Side-chain swaps in a nanobody against pseudouridine-5-phosphate glycosidase

The target was pseudouridine-5-phosphate glycosidase from Alphaproteobacteria, possibly a single domain of it. The site was a mostly helical surface, rich in hydrophobic side chains and bordered by loops.

Target sequence: MTVVSAGAKAILDIKKTLEVLETKGVPVITYQSDTLPAFWSRDSGIPASLRADTPKQLAQHARMRTVLGGGTLIANPVPKKAEIPRLEMEIHIATALKDADKNGISAKAVTPYLLGRILELTQGKSLATNIALVANNAKLAAQIAVEDARL

Starting nanobody (VHH): QVQLQESGGGLVQAGGSLRLSCAAAGRTSSDFLIGWFRQAPGKEREFVGTMNRFNDRTYYADSVKGRFIISRDNAKNTVYLQMNSLKPEDTAVYYCAANEYDEEGGQFVVYWGQGTQVTVSS

A model of the two together, with the target as the first chain:
Amino acid sequence: MTVVSAGAKAILDIKKTLEVLETKGVPVITYQSDTLPAFWSRDSGIPASLRADTPKQLAQHARMRTVLGGGTLIANPVPKKAEIPRLEMEIHIATALKDADKNGISAKAVTPYLLGRILELTQGKSLATNIALVANNAKLAAQIAVEDARL
Amino acid sequence: QVQLQESGGGLVQAGGSLRLSCAAAGRTSSDFLIGWFRQAPGKEREFVGTMNRFNDRTYYADSVKGRFIISRDNAKNTVYLQMNSLKPEDTAVYYCAANEYDEEGGQFVVYWGQGTQVTVSS
């Protein structure tokens, strides 16, 4: 399956999210990159443990995991044209988290608040980037499905 | 799941005004970031503006700042784009889009409306 990340805290802490997935035995495969993506940025700075470079390789991985009874997370970077550079994005996320804390935002409201604040800090670009990410993931998922049908 | 429907497009003379609506069915607009986009013939879709749902602050592309105003009516689950001082270069299909983060699935989800045509004659 084409998923950038799993769980509510992936936006906040990619390393912790990876630890949870590893504990649950869910492999994470990065597409065409040696580092994990970070939603709005192509590069999180966190080394990938598994890499695939073609949809066929991803389809082969998915077929093997189905036999073993498990799932796989595929981390697919946003297109370069649409990305927000990592350093810039880290500053915005840190600012949004400070603002959420100052305003008493907690629990279920944190993620919607962060998205709104990041939208403000990026002057709307974060929405355009999210849209590009979703489109890119749908394209990869379709390519994987085509290759799976040929196996 | 959210369905978005734009309305209010049409033909208008340069200098005129038009108000677009984006009605959301299913879940309330307070659950999503809603943005306006437009696409002129032969051009890439471009960002027009959006509103922060927590404090109602708005953000606009430079090309429309001072002329376009985003507002909302939560009782009607509707977001508006008031377009003033229209220019021929504002001619485009206007779309609203809703963006949310699916915490269970760990991914962003985007919903688009079908678009509404705005034509500004000189």

All structures and binding effects described here came from computational prediction, and none from a laboratory experiment. Residues are numbered sequentially along each chain, without an antibody numbering scheme. Each step was compared with the incumbent, the best design up to that point.

Step 1. N52F, in CDR2, reduced predicted binding. The binder's Asn52 had rested against target Gly116 and hydrogen-bonded to its backbone. A phenyl ring cannot make that bond and may have been too large so close to the helix, although the variant gave no reliable pose to inspect.

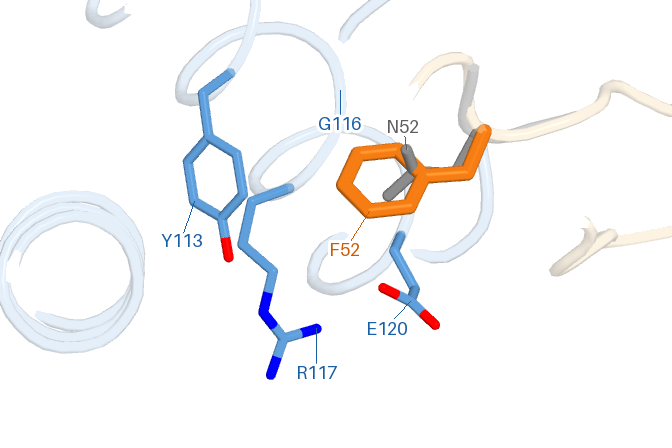
N52F beside target Gly116 and Glu120, with the old side chain gray, the new one orange and target residues blue. Only one of the repeated predictions is pictured each time, with dashes for its possible hydrogen bonds; some don't hold up in repeat predictions, and the text doesn't count them.

Step 2. G35N in CDR1, with Y101H and E104P in CDR3, came out far behind in the prediction. The binder's Tyr101 had packed against target Ile11, Phe39 and Thr111 and bonded to the Gly7 backbone, while the other two residues only grazed the target. Lost ring packing was a plausible cause, but the swaps were not separated and the complex could not be placed with confidence.

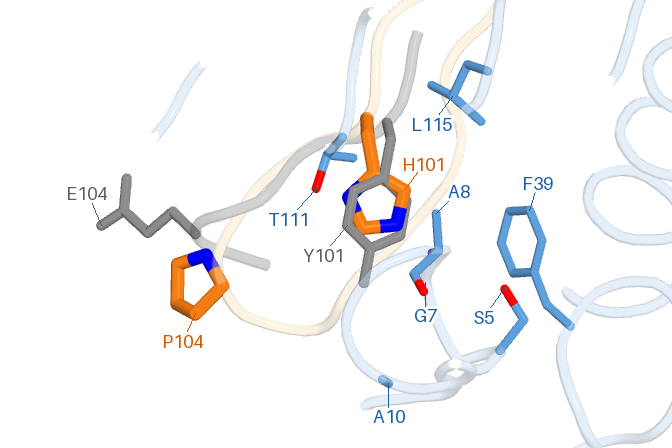
Y101H and E104P with target Gly7, Phe39 and Thr111.

Step 3. F108Y, in CDR3, was expected to reduce affinity sharply. The binder's Phe108 had sat among target Phe39, Trp40, Leu115 and Asn130. Adding just a hydroxyl left no dependable pose, suggesting that this largely hydrophobic pocket lacked either room or a partner for a polar tip.

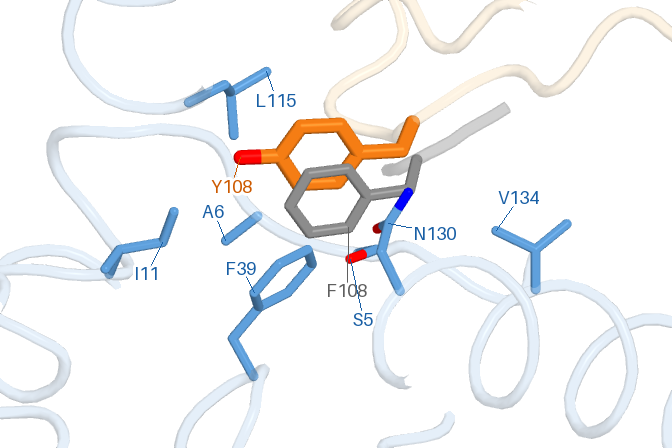
F108Y with target Ile11, Phe39, Leu115 and Asn130.

Step 4. The CDR3 pair N99H and V110L came out behind in the prediction. His99 in the binder kept the contacts with target Leu127 and Asn130, hydrogen bond included, and added Leu115. The binder's Leu110 met target Ile131 and Val134 as valine had. These contacts did not explain the decline.

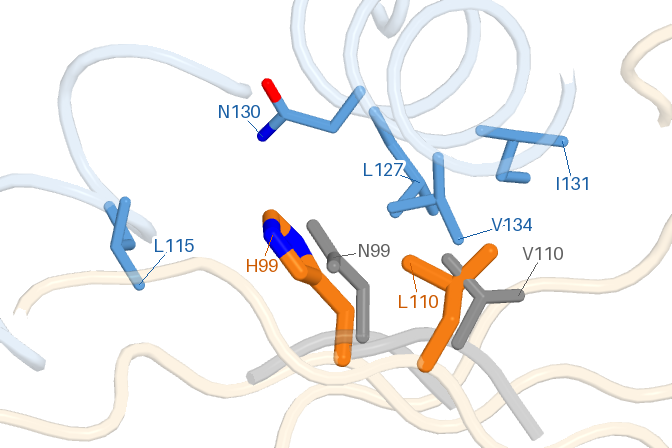
N99H and V110L with target Leu127, Asn130, Ile131 and Val134.

Step 5. With G35Y in CDR1 and G105R in CDR3, predicted binding was greatly reduced. The binder's Gly35 had only brushed target Leu127, as its Gly105 had target Val3 and Ser5. No trustworthy pose emerged. Tyrosine may have crowded the interface, but neither swap was tested alone.

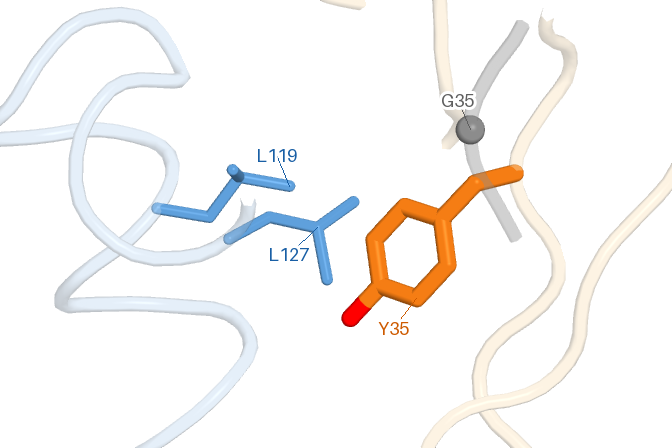
G35Y with target Leu119 and Leu127.

Step 6. N52S, E103A and F108I together were expected to hurt badly. They replaced the binder side chains that hydrogen-bonded to target Gly116 and Thr111, along with the ring lying against target Phe39 and Trp40. The resulting pose was uncertain, and any of these losses could have mattered.

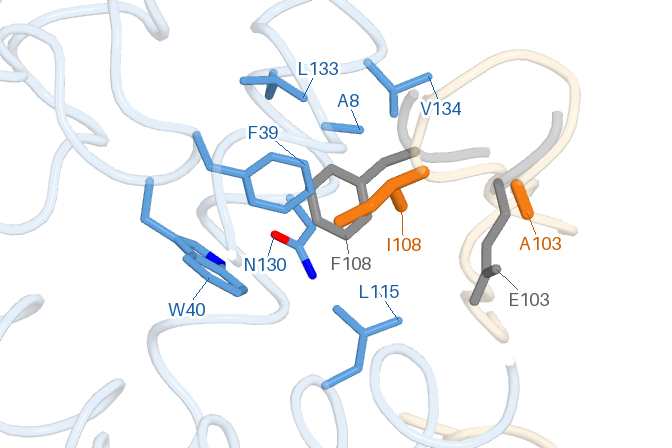
F108I and E103A with target Ala8, Phe39, Trp40 and Leu115.

Step 7. G106S and F108L, both in CDR3, fell far behind in the prediction. The binder's Gly106 had made only glancing contact with target Val3, Ser5 and Phe39. No pose was reliable, but this was another large loss involving the binder's Phe108, hinting that leucine's hydrophobicity could not replace a flat ring.

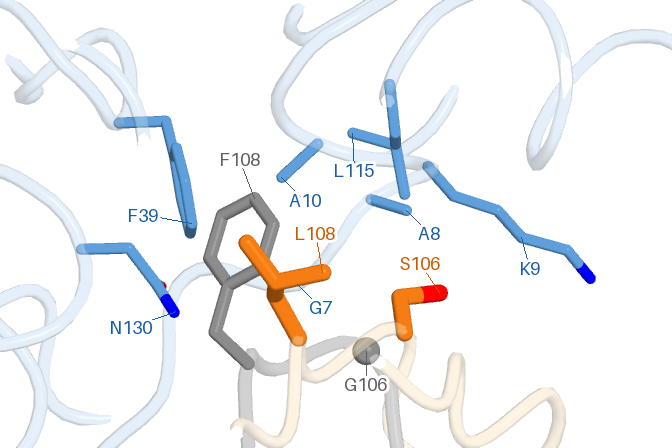
F108L and G106S with target Gly7, Phe39, Leu115 and Asn130.

Step 8. Y59E in CDR2 and E103R in CDR3 strongly reduced predicted binding. The binder's Tyr59 had hydrogen-bonded to target Glu120, and its Glu103 to target Thr111. One swap risked repulsion between carboxylates and the other reversed a bonding residue's charge, though no convincing pose was available to confirm either explanation.

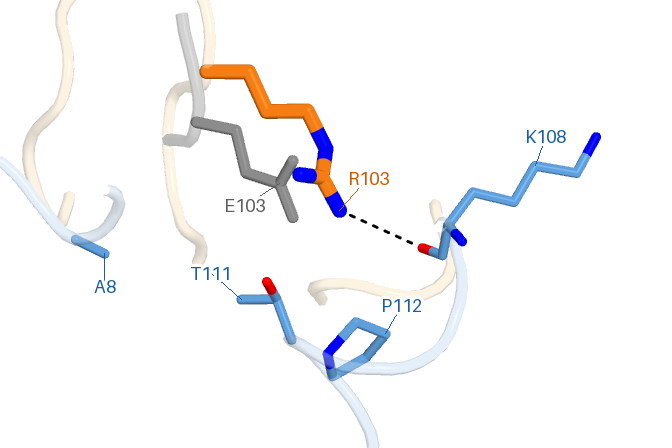
E103R with target Ala8, Lys108 and Thr111.

Step 9. E103G with G106I left predicted binding essentially unchanged, and the starting design remained the incumbent. Binder position 103 gave up target Ala8 and Thr111 and instead bonded through its backbone to Ser5. The new isoleucine packed against target Val3, Leu21 and Phe39, while the binder's Tyr59 lost its bond to target Glu120. Gains and losses may have cancelled.

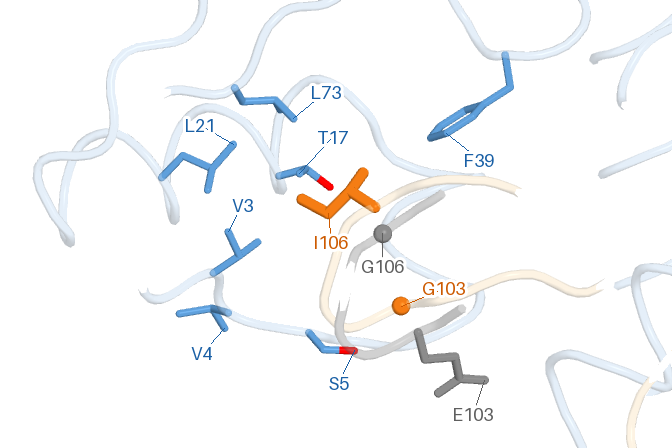
G106I and E103G with target Val3, Ser5, Leu21 and Phe39.

Step 10. Y59F improved predicted binding and was carried forward. Without its hydroxyl, the binder's ring no longer bonded to target Glu120, but it still lay against that residue and now reached Gln123. Elsewhere, binder Thr50 gained contact with target Leu127, and binder Asn99 stopped packing against target Asn130. The ring's fit apparently mattered more than its hydrogen bond.

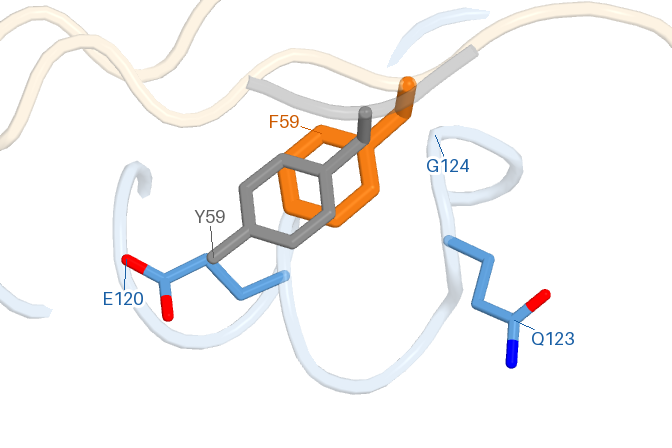
Y59F with target Glu120, Gln123 and Gly124.

Step 11. Y101G and G105T were expected to weaken affinity greatly relative to the new incumbent. The binder's Gly105 had hardly touched the target, whereas removing its Tyr101 took away the ring covering target Ile11, Phe39 and Thr111. That seemed the likelier cause, although the swaps came together and the pose was unresolved.

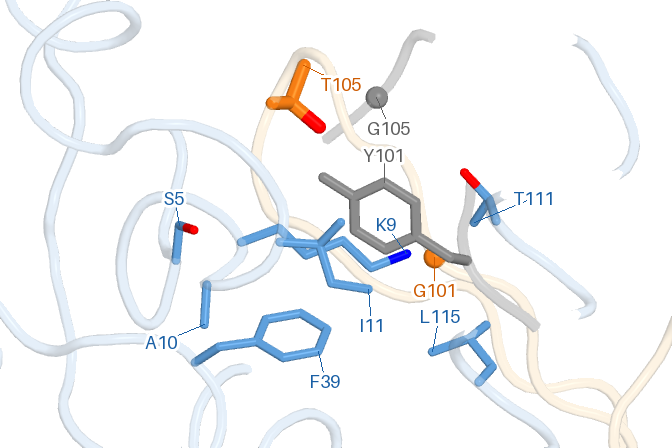
Y101G and G105T with target Ser5, Ile11, Phe39 and Thr111.

Step 12. Pairing G35N with N52S put the design far behind in the prediction. The binder's Asn35 reached target Leu127, but its Ser52 lost the hydrogen bonds that asparagine made in the incumbent, to the target's Gly116 backbone and Glu120. Binder Leu33, Phe37 and Thr50 also lost hydrophobic contacts. Serine may have been too short, or the added bulk at 35 disruptive.

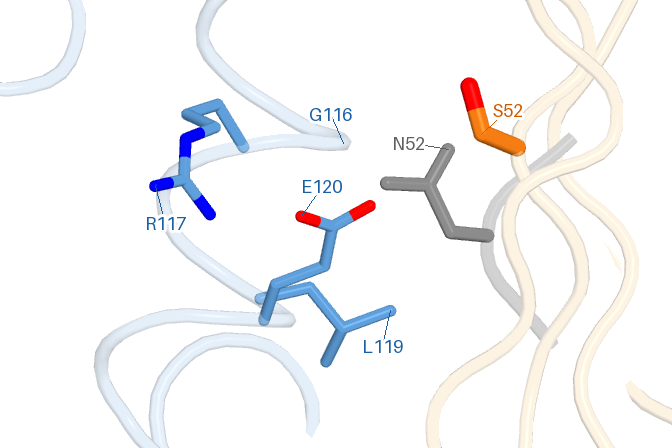
N52S with target Gly116 and Glu120.

Step 13. R53H in CDR2 and Y101F in CDR3 came out ahead in the prediction, and both were kept. The binder's His53 hydrogen-bonded to the backbone of target Pro112, which arginine had only skimmed. Its Phe101 retained the packing against target Ile11, Phe39 and Thr111, so the hydroxyl appeared dispensable. Either swap could have supplied the gain.

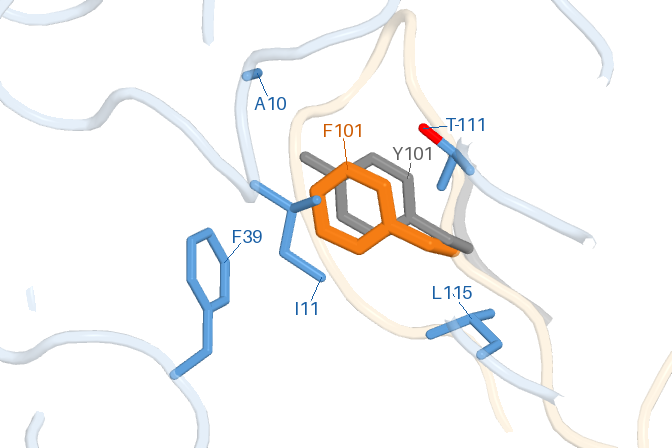
Y101F with target Ile11, Phe39 and Thr111.

Step 14. After G106W and V110A, predicted binding was much reduced. The binder's Trp106 lay against target Ala6, and its Ala110 against target Asn130, Ile131 and Val134. The whole nanobody shifted, breaking the salt bridge from its Glu44 to target Lys81 and bringing its Arg57 near the like-charged target Arg117. That shift probably contributed, but could not be traced to one swap.

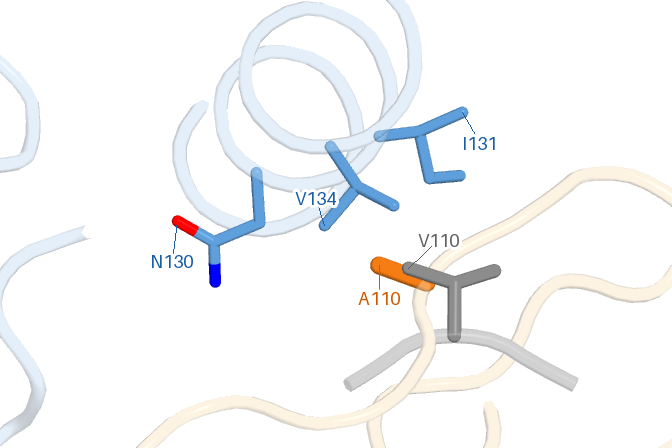
V110A with target Asn130, Ile131 and Val134.

Step 15. G106I alone was expected to hurt substantially. The binder's Ile106 formed a backbone-to-backbone bond with target Gly7, without the hydrophobic packing seen in step 9. Binder Phe101 gained target Leu115, but binder Glu103 lost its bond to target Thr111, and binder Phe108 left target Trp40. In this background, isoleucine seemed to unsettle CDR3.

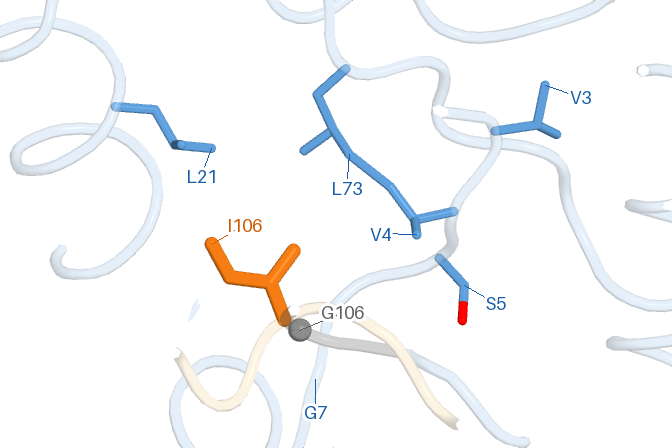
G106I with target Val3, Gly7 and Leu21.

Step 16. N99L, G105R and G106W were expected to enhance affinity, and all three joined the incumbent. This time the binder's Trp106 settled among target Ala10, Ile14, Thr17, Leu21, Phe39 and Leu73 and bonded to the Ala10 backbone. Binder Leu99 packed against target Leu127 and Asn130, giving up the bond to the latter, while binder Arg105 merely grazed target Leu73. The salt bridge between binder Arg57 and target Glu120 was lost. Covering a hydrophobic patch with a broad indole plausibly helped, though step 14 showed that tryptophan did not guarantee a gain.

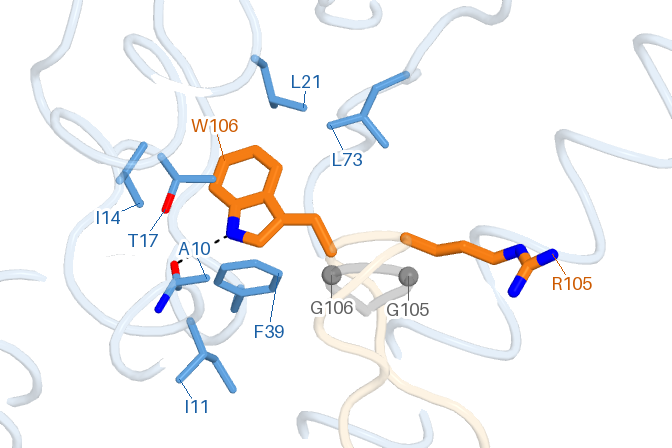
G106W and G105R with target Ala10, Ile14, Leu21, Phe39 and Leu73.

Step 17. F101H reduced predicted binding and was dropped. The binder's His101 kept target Thr111 but lost Ile11 and Phe39. Its Trp106 also lost target Ile14, Phe39 and the Ala10 bond, although the salt bridge to target Glu120 returned. The smaller, more polar ring probably suited this patch less well and gave the tryptophan less support.

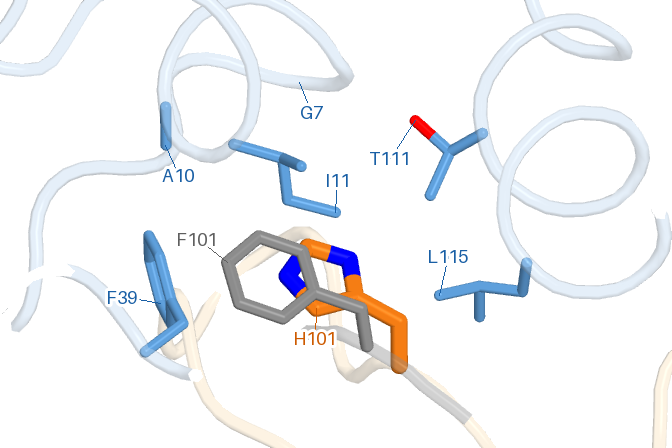
F101H with target Ile11, Phe39 and Thr111.

The best design was that of step 16, carrying R53H, Y59F, N99L, Y101F, G105R and G106W. It came out far ahead of the start in the prediction, with a confidently modelled interface.

Final nanobody: QVQLQESGGGLVQAGGSLRLSCAAAGRTSSDFLIGWFRQAPGKEREFVGTMNHFNDRTFYADSVKGRFIISRDNAKNTVYLQMNSLKPEDTAVYYCAALEFDEERWQFVVYWGQGTQVTVSS

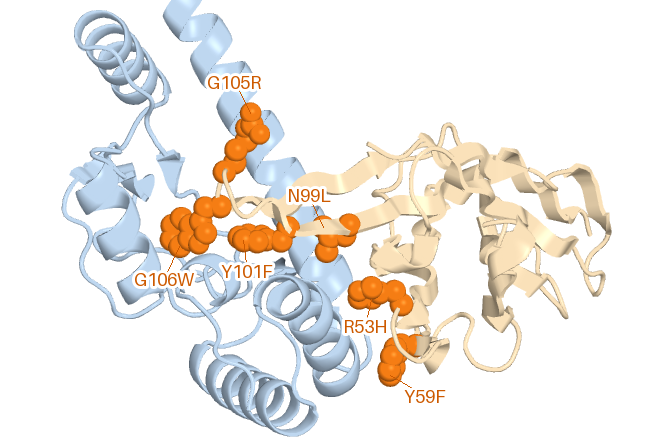
The final complex, with the target pale blue, the binder pale orange and side chains that differ from the start as orange spheres.

For this target, the predictions favored a hydrophobic, aromatic CDR3 gathered around target Phe39. On the binder, that meant phenylalanine at 108 and 101, and tryptophan at 106 in the company of Leu99, Arg105 and Val110. Along the target helix from Pro112 to Glu120, they favored hydrogen-bonding side chains at binder positions 52 and 53, asparagine and histidine, with phenyl rings at 54 and 59. The binder's Phe37 and Trp112 against target Ile131, and its Glu44 against target Lys81, completed the interface, though these and position 54 were never varied.

The predictions argued against a hydroxyl at binder position 108, histidine at 101, a bulky ring at 52 and isoleucine introduced alone at 106. Aliphatic residues at 108, serine at 52, glutamate at 59 and replacements for the binder's Gly35 or Val110 also appeared only in designs that fell behind, but always alongside other swaps, so the case against them was less certain.